# Antibody substitutions against a bacteriocin immunity protein

The surface this antibody Fv covers on the bacteriocin immunity protein of Streptococcus suis is formed mainly by two helices and the loop between them. It offers aliphatic side chains and a proline, with positively charged residues alongside.

Target sequence: METREKIMEELINLILNPTTTAEERKLLVAYKQEFERTRDTERTILALAESIRKLAVRNVFYRISLSPGLSQFYKKISAYGEWEKNLGRGLIATGIIR

Starting design: VH: QVQLVQSGAEVKKPGASVKVSCKAFGYTFTDALIHWVRQAPGQGLEWVGWINPENGQTNYAQKFQGRVTMTRDTSISTAYMELSRLRSDDTAVYYCARQFYNRNEMDIWGQGTMVTVSS VL: DIQMTQSPSSVSASVGDRVTIACRASESVDFLLNWYQQRPGKAPQLLIYAANKLQSGVPSRFSGSGSGTDFTLTINSLQPEDFATYYCQQAFSDAITFGGGTKLEIK

Co-folded model of the target and the binder:
Amino acid sequence: METREKIMEELINLILNPTTTAEERKLLVAYKQEFERTRDTERTILALAESIRKLAVRNVFYRISLSPGLSQFYKKISAYGEWEKNLGRGLIATGIIR
Amino acid sequence: QVQLVQSGAEVKKPGASVKVSCKAFGYTFTDALIHWVRQAPGQGLEWVGWINPENGQTNYAQKFQGRVTMTRDTSISTAYMELSRLRSDDTAVYYCARQFYNRNEMDIWGQGTMVTVSS
Amino acid sequence: DIQMTQSPSSVSASVGDRVTIACRASESVDFLLNWYQQRPGKAPQLLIYAANKLQSGVPSRFSGSGSGTDFTLTINSLQPEDFATYYCQQAFSDAITFGGGTKLEIK
Repeated sequence: METREKIMEELINLILNPTTTAEERKLLVAYKQEFERTRDTERTILALAESIRKLAVRNVFYRISLSPGLSQFYKKISAYGEWEKNLGRGLIATGIIR
Repeated sequence: QVQLVQSGAEVKKPGASVKVSCKAFGYTFTDALIHWVRQAPGQGLEWVGWINPENGQTNYAQKFQGRVTMTRDTSISTAYMELSRLRSDDTAVYYCARQFYNRNEMDIWGQGTMVTVSS
Repeated sequence: DIQMTQSPSSVSASVGDRVTIACRASESVDFLLNWYQQRPGKAPQLLIYAANKLQSGVPSRFSGSGSGTDFTLTINSLQPEDFATYYCQQAFSDAITFGGGTKLEIK
């Protein structure tokens, strides 16, 4: 299963989920549109993760948390970003990627 | 067959409370939210709130905050809406409606419960 | 709250006519717009979800279109059972809101 298609499916499911807040839904819709516009999947995933992180930090000020679905989604895409960075560094360090 | 069956009509005095029930049939009760929507005579639809039967979480319209309590009993697949400090403008048909967690529409509605508040 | 404005509030039409009903949101609801039909004395029934998706069992003469703030329900070749009140509903915000309704009457 392609990473881009899996992320789009999860985005759509979160947008539809009634427990996703209106503010979270606005963010997710913006990134759904961005994924439809660009083929740069890695950059878009990292930007999405950063936007969710910023929202989570702001929510701490108001003593609320991310909705459960978005929290799980963030953990997945954060791990993807770290995996991509670590894999890329590893491949460069060994000389596999020129 | 999938359906939501509501309790019978109620007549109440101002200041009283009413508790309406909504029993689910034909699907797993904890797989979907239950919304409550009311309709005053000759008027449109007004959302009251929802309850998540899985964990009891609720979300109420601000107009009803402090006067409405939504609960459920998963052992009998039943959701409840209690409205307190009734006034005459609470006279309406109260509907329950189902929404699956991966959808955003209310696909199955109960038959409605008429609540009349009069002195 | 996101305000939903329906127009017209009522319309008279004949069997076989084509009818359009408009729904406007005060701010974008993207594709999260549903349409319901309510026959006199009955509970509402889902017609259209996600702006343009037809609910199972709903005749193909019903269609929905639009996104963002402007939405339309269209009924082609009106049938006697279509005389009812129609409501739009947004599911974007934490507070669910309905349009004021459009009553479709037989001419």

Residues are numbered sequentially along each chain, not by an antibody convention. At the start, the heavy chain rests on target Leu16 and Pro18, while the light chain reaches from target Ile15 and Leu16 to the helix bearing Arg25, Lys26 and Val29. All structures and binding outcomes here come from computation, not measurement.

## CDR-H3 and CDR-L3 against the helices

The first candidate is heavy-chain N104M, in CDR-H3, where the asparagine lies against target Leu16. Predicted affinity falls, and the start remains the working design. The model cannot place this complex reliably, so contacts offer no explanation.

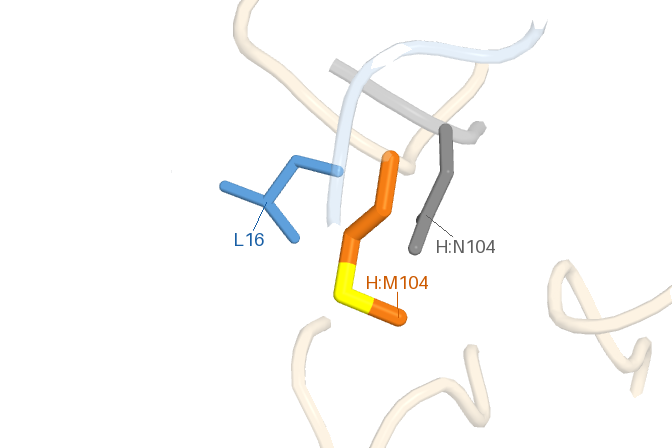
Heavy-chain N104M, with the old side chain in gray, the new one in orange and target Leu16 in blue. Each close-up shows one of several predicted models, with close polar atoms joined by dashes; the text counts only contacts that most of the models share.

Heavy-chain N104V replaces the same asparagine beside target Leu16. Predicted affinity rises sharply, and this becomes the working design. Valine only grazes Leu16, so added contact does not explain the gain. A branched aliphatic side chain may suit this nonpolar spot better than an amide or a flexible methionine.

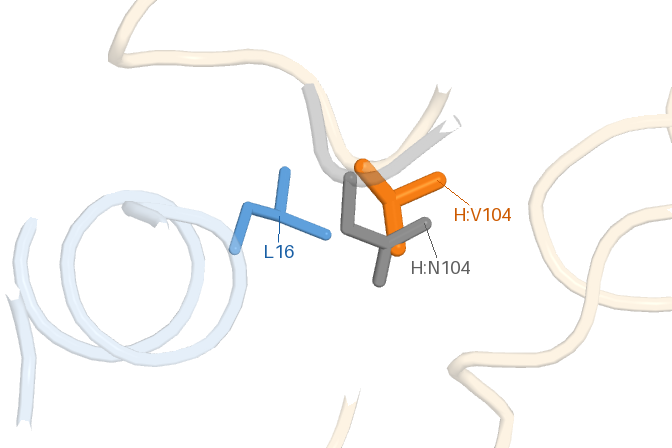
Heavy-chain N104V beside target Leu16.

Light-chain F92M alters a CDR-L3 phenylalanine that packs against target Arg25 and Lys26 and hydrogen-bonds to Arg25 through its backbone. Predicted affinity falls, so phenylalanine stays. Methionine keeps those contacts and adds target Val29, while light-chain Glu27 and Asp30 gain polar links to the target. The loss despite these additions suggests that a flat ring fits the long basic side chains better.

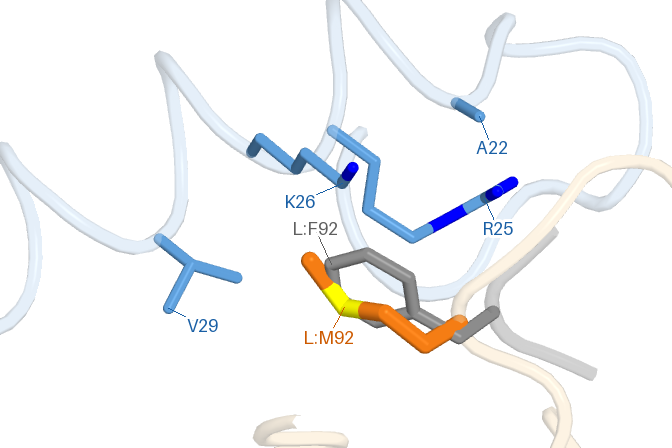
Light-chain F92M with target Ala22, Arg25, Lys26 and Val29.

In CDR-H3, heavy-chain R103S shortens an arginine that only brushes target Leu16 and Pro18. The candidate is set aside because predicted affinity falls. Serine makes the same faint contacts, which leaves the loss unexplained.

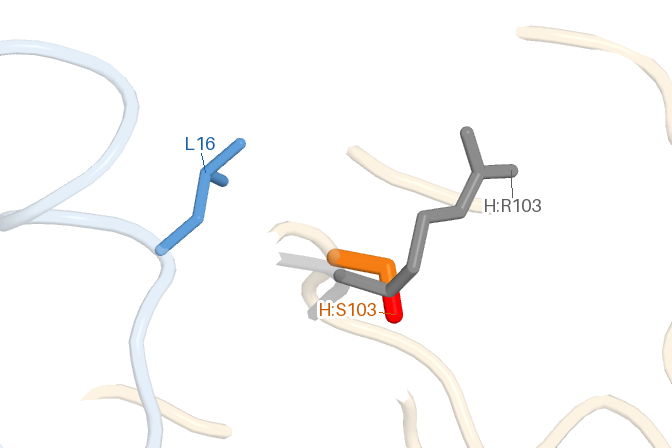
Heavy-chain R103S near target Leu16.

Light-chain S93G removes a CDR-L3 side chain in marginal contact with target Ala22 and Arg25. Predicted affinity rises, and the substitution joins the working design. Glycine touches the same residues just as lightly, but light-chain Glu27 gains a salt bridge to target Lys26. Extra backbone freedom may help the loop settle against the helix.

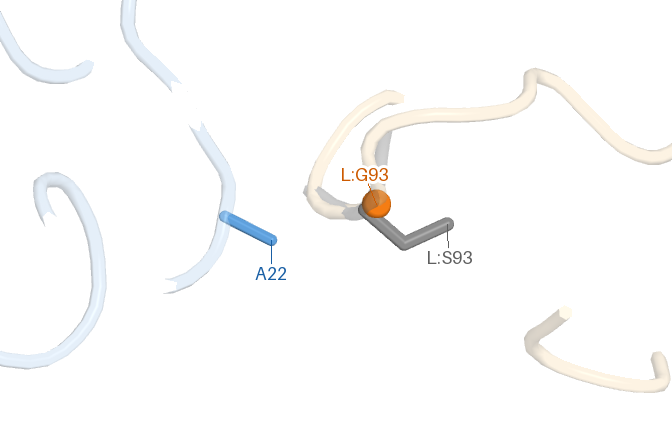
Light-chain S93G next to target Ala22.

Heavy-chain V104F puts an aromatic ring in place of the valine that grazes target Leu16. Predicted affinity falls steeply, and valine is retained. No dependable binding geometry emerges; the ring may be too bulky for this spot.

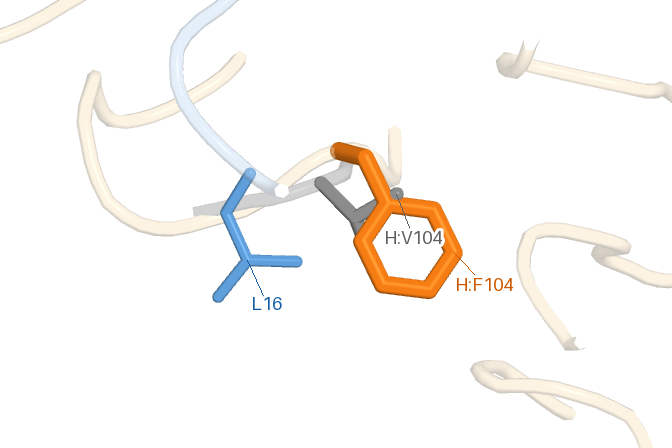
Heavy-chain V104F beside target Leu16.

## CDR-H2 and CDR-L1 at the rim

Heavy-chain Q57T changes a CDR-H2 glutamine that just reaches target Thr19. Predicted affinity is essentially unchanged, and the working design stays as it is. Threonine has no persistent target contact, suggesting that the original touch contributes little.

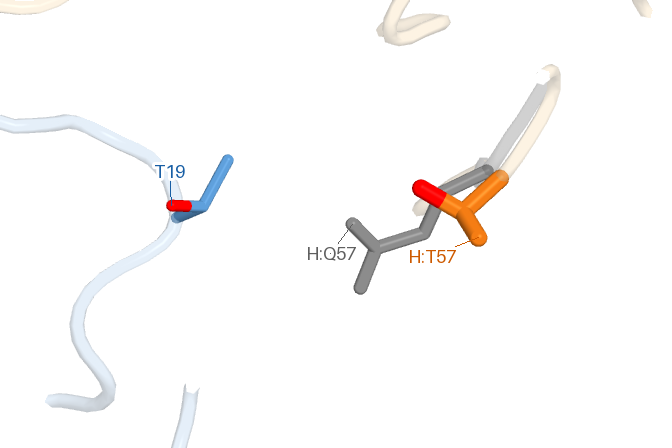
Heavy-chain Q57T near target Thr19.

Light-chain E27D shortens the CDR-L1 glutamate that forms a salt bridge with target Lys26. Predicted affinity holds level, so glutamate remains. Aspartate keeps the charge but scarcely reaches the lysine. The bridge appears to be worth little, as is common for ion pairs that compete with water.

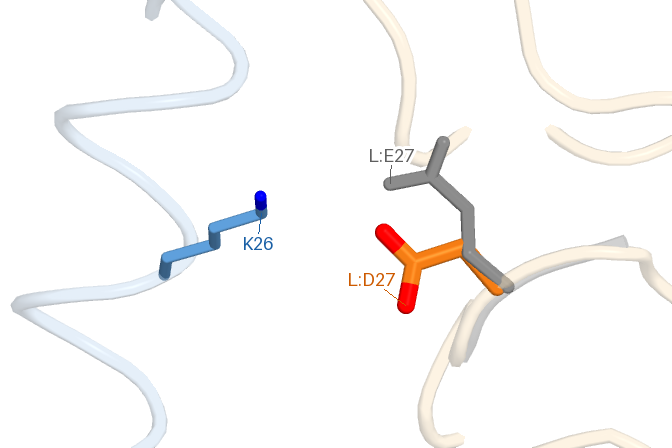
Light-chain E27D with target Lys26.

Further along CDR-L1, light-chain D30V replaces an aspartate resting on target Val29. With no clear change in predicted affinity, it is not adopted. Valine also rests on Val29, and heavy-chain Asn102 gains contact with target Asn13. However, light-chain Glu27 loses its salt bridge and light-chain Phe31 its packing on target Ile15, so the changes may cancel.

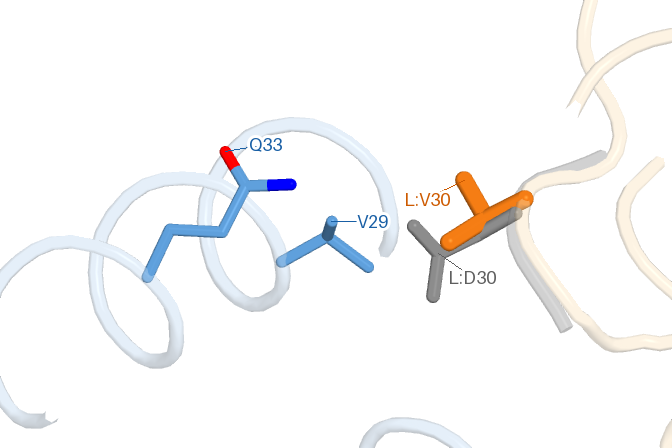
Light-chain D30V with target Val29 and Gln33.

## CDR-H3 where helix meets loop

Heavy-chain Y101M exchanges a tyrosine that skims target Asn13, Leu16, Asn17 and Pro18. Predicted affinity stays about the same, and tyrosine is kept. Methionine settles against target Pro18 and Thr19, perhaps trading broad, light contact for closer packing of similar value.

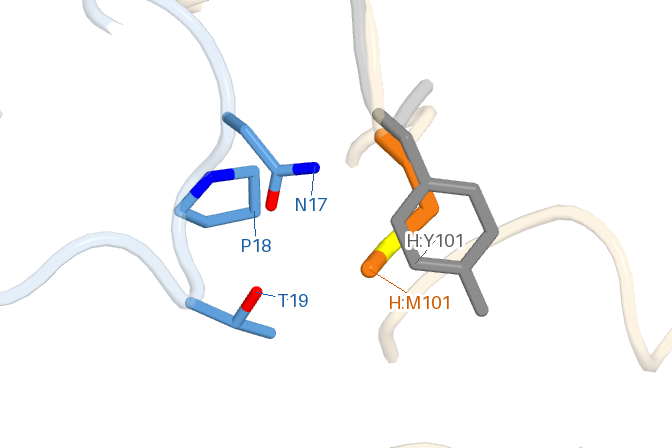
Heavy-chain Y101M with target Asn17, Pro18 and Thr19.

Heavy-chain Q99N shortens the glutamine lying against target Pro18. This leaves predicted affinity about where it was, and glutamine stays. Asparagine still meets the proline, so either amide seems able to supply that contact.

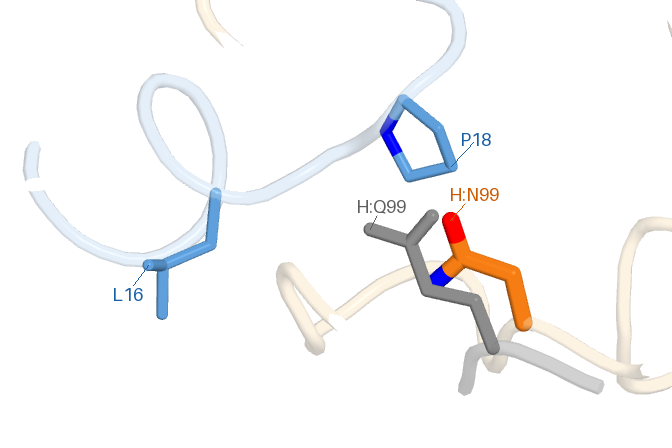
Heavy-chain Q99N with target Leu16 and Pro18.

Heavy-chain N102V replaces an asparagine in light contact with target Asn13 and Leu16. A large fall in predicted affinity rules it out. Valine retains only the touch on Leu16. So small a contact change hardly explains the result, though asparagine may support a loop shape that valine disfavors.

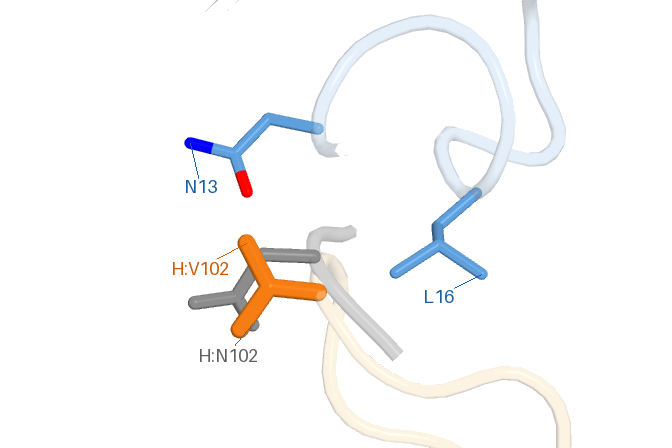
Heavy-chain N102V with target Asn13 and Leu16.

## CDR-L3 on the basic patch

Light-chain F92Q puts an amide where the ring lies across target Arg25 and Lys26. Predicted affinity falls markedly, and the candidate is dropped. Glutamine keeps the Arg25 contacts and hydrogen-bonds to the backbone of target Ala22, but no longer packs against Lys26. Light-chain Asp30 and Phe31 gain contacts with target Gln33 and Lys32, respectively. These additions apparently cannot replace the ring's nonpolar surface.

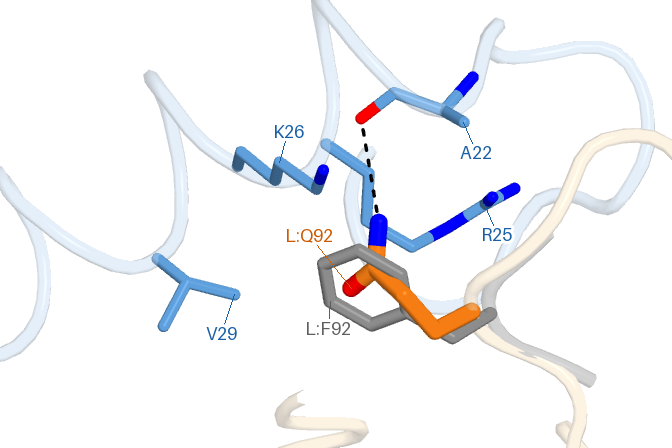
Light-chain F92Q with target Ala22, Arg25, Lys26 and Val29.

Light-chain F92E swaps the same ring for a negative charge beside target Arg25 and Lys26. Predicted affinity falls far below that of the working design, which keeps phenylalanine. The modelled arrangement is too uncertain to read contacts from. Taken with methionine and glutamine, the result suggests that this position needs nonpolar packing more than complementary charge.

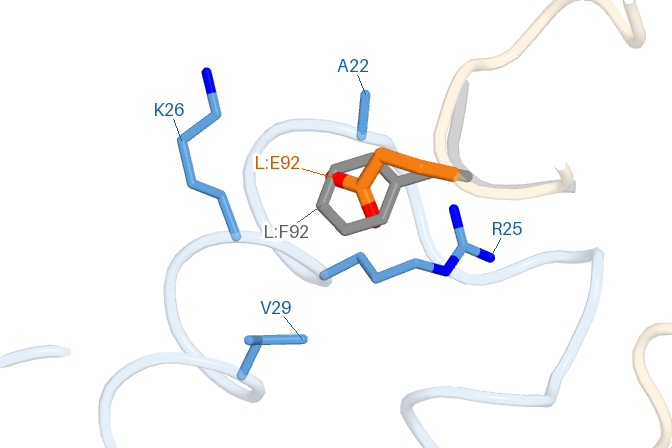
Light-chain F92E with target Ala22, Arg25, Lys26 and Val29.

## The heavy chain around target Leu16, Pro18 and Thr19

Heavy-chain W50T replaces the CDR-H2 tryptophan that leans on target Thr19. Predicted affinity falls heavily, so tryptophan stays. The complex has no trustworthy placement, but threonine plausibly leaves empty much of the space the indole ring fills.

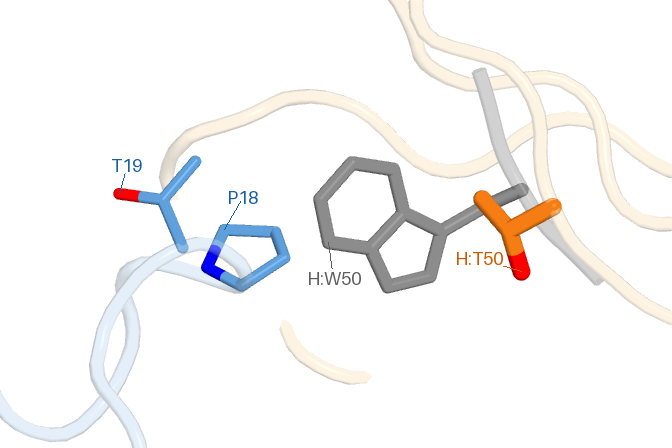
Heavy-chain W50T with target Pro18 and Thr19.

In CDR-H1, heavy-chain L33V trims a leucine that sits against target Pro18. Predicted affinity rises, and valine is carried forward. It still contacts Pro18, as heavy-chain Trp50 now does too. Heavy-chain Gln99 gains a hydrogen bond to the backbone of target Leu16, and heavy-chain Tyr101 packs against target Asn17, although the light-chain Glu27 salt bridge is lost. The smaller side chain probably lets its neighbors draw closer to the target loop.

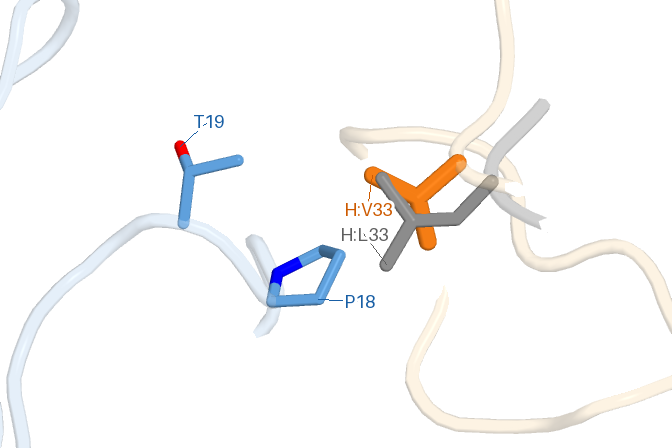
Heavy-chain L33V with target Pro18 and Thr19.

Heavy-chain V104L lengthens the valine, which in this working design packs against target Leu16. Predicted affinity hardly moves, and valine remains. Leucine makes the same contact, while heavy-chain Asn102 loses its packing on target Asn13. Both branched aliphatic residues seem to fit here.

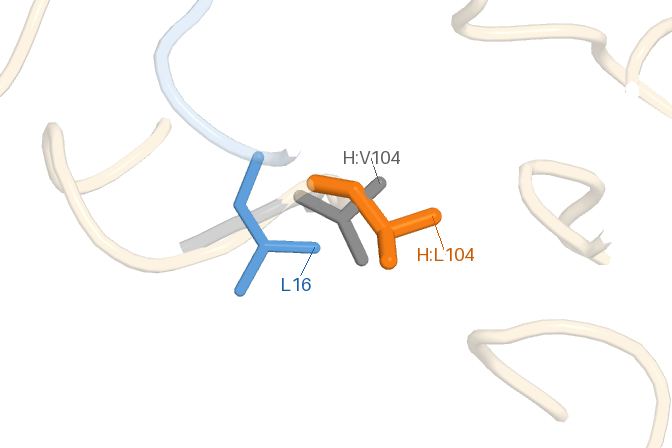
Heavy-chain V104L beside target Leu16.

Heavy-chain W50D substitutes an acid for the tryptophan now covering target Pro18 and Thr19. Predicted affinity falls, and the substitution is left out. Aspartate makes no lasting target contact; heavy-chain Tyr101 picks up target Pro18, and heavy-chain Asn102 loses its packing on target Asn13. As with threonine, the missing ring surface is the likely cause.

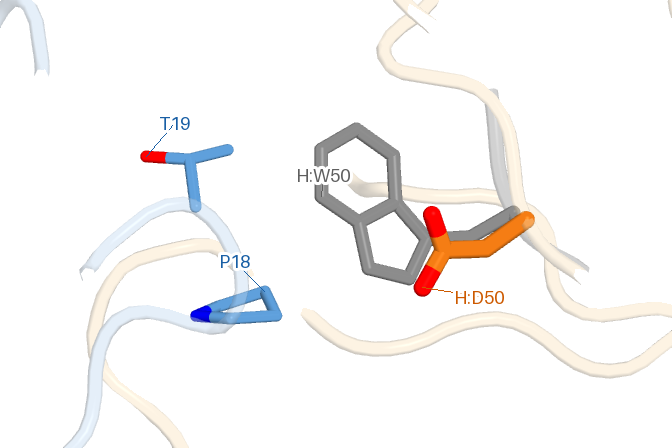
Heavy-chain W50D with target Pro18 and Thr19.

## The whole interface

The best design combines heavy-chain L33V and N104V with light-chain S93G, and its predicted affinity is far above that of the start. Its interface is modelled with confidence.

Final design: VH: QVQLVQSGAEVKKPGASVKVSCKAFGYTFTDAVIHWVRQAPGQGLEWVGWINPENGQTNYAQKFQGRVTMTRDTSISTAYMELSRLRSDDTAVYYCARQFYNRVEMDIWGQGTMVTVSS VL: DIQMTQSPSSVSASVGDRVTIACRASESVDFLLNWYQQRPGKAPQLLIYAANKLQSGVPSRFSGSGSGTDFTLTINSLQPEDFATYYCQQAFGDAITFGGGTKLEIK

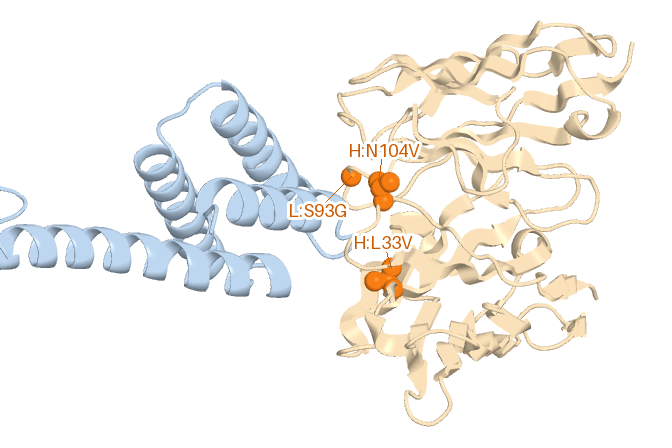
The final complex, with the target in pale blue, the binder in pale orange and the side chains that differ from the start as orange spheres.

The predictions favor a binder that fits closely around target Leu16, Pro18 and Thr19. On the heavy chain, that means valine or leucine at 104, valine rather than leucine at 33, and the broad ring of Trp50. Heavy-chain Gln99 and Tyr101 add hydrogen bonds to the target backbone in the final model, though each tolerates a replacement in an earlier working design. On the light chain, the predictions favor aromatic Phe92 across target Arg25 and Lys26, with glycine beside it at 93.

The rim appears more permissive, since the substitutions at heavy-chain 57 and light-chain 27 and 30 leave predicted affinity about the same. The changes to avoid, by these predictions, are methionine, phenylalanine or a return to asparagine at heavy-chain 104, small polar residues at heavy-chain 50, and loss of the ring at light-chain 92, especially to a polar or acidic side chain. They also favor keeping heavy-chain Asn102 and Arg103, where the tested replacements lower predicted affinity even though the original contacts look slight.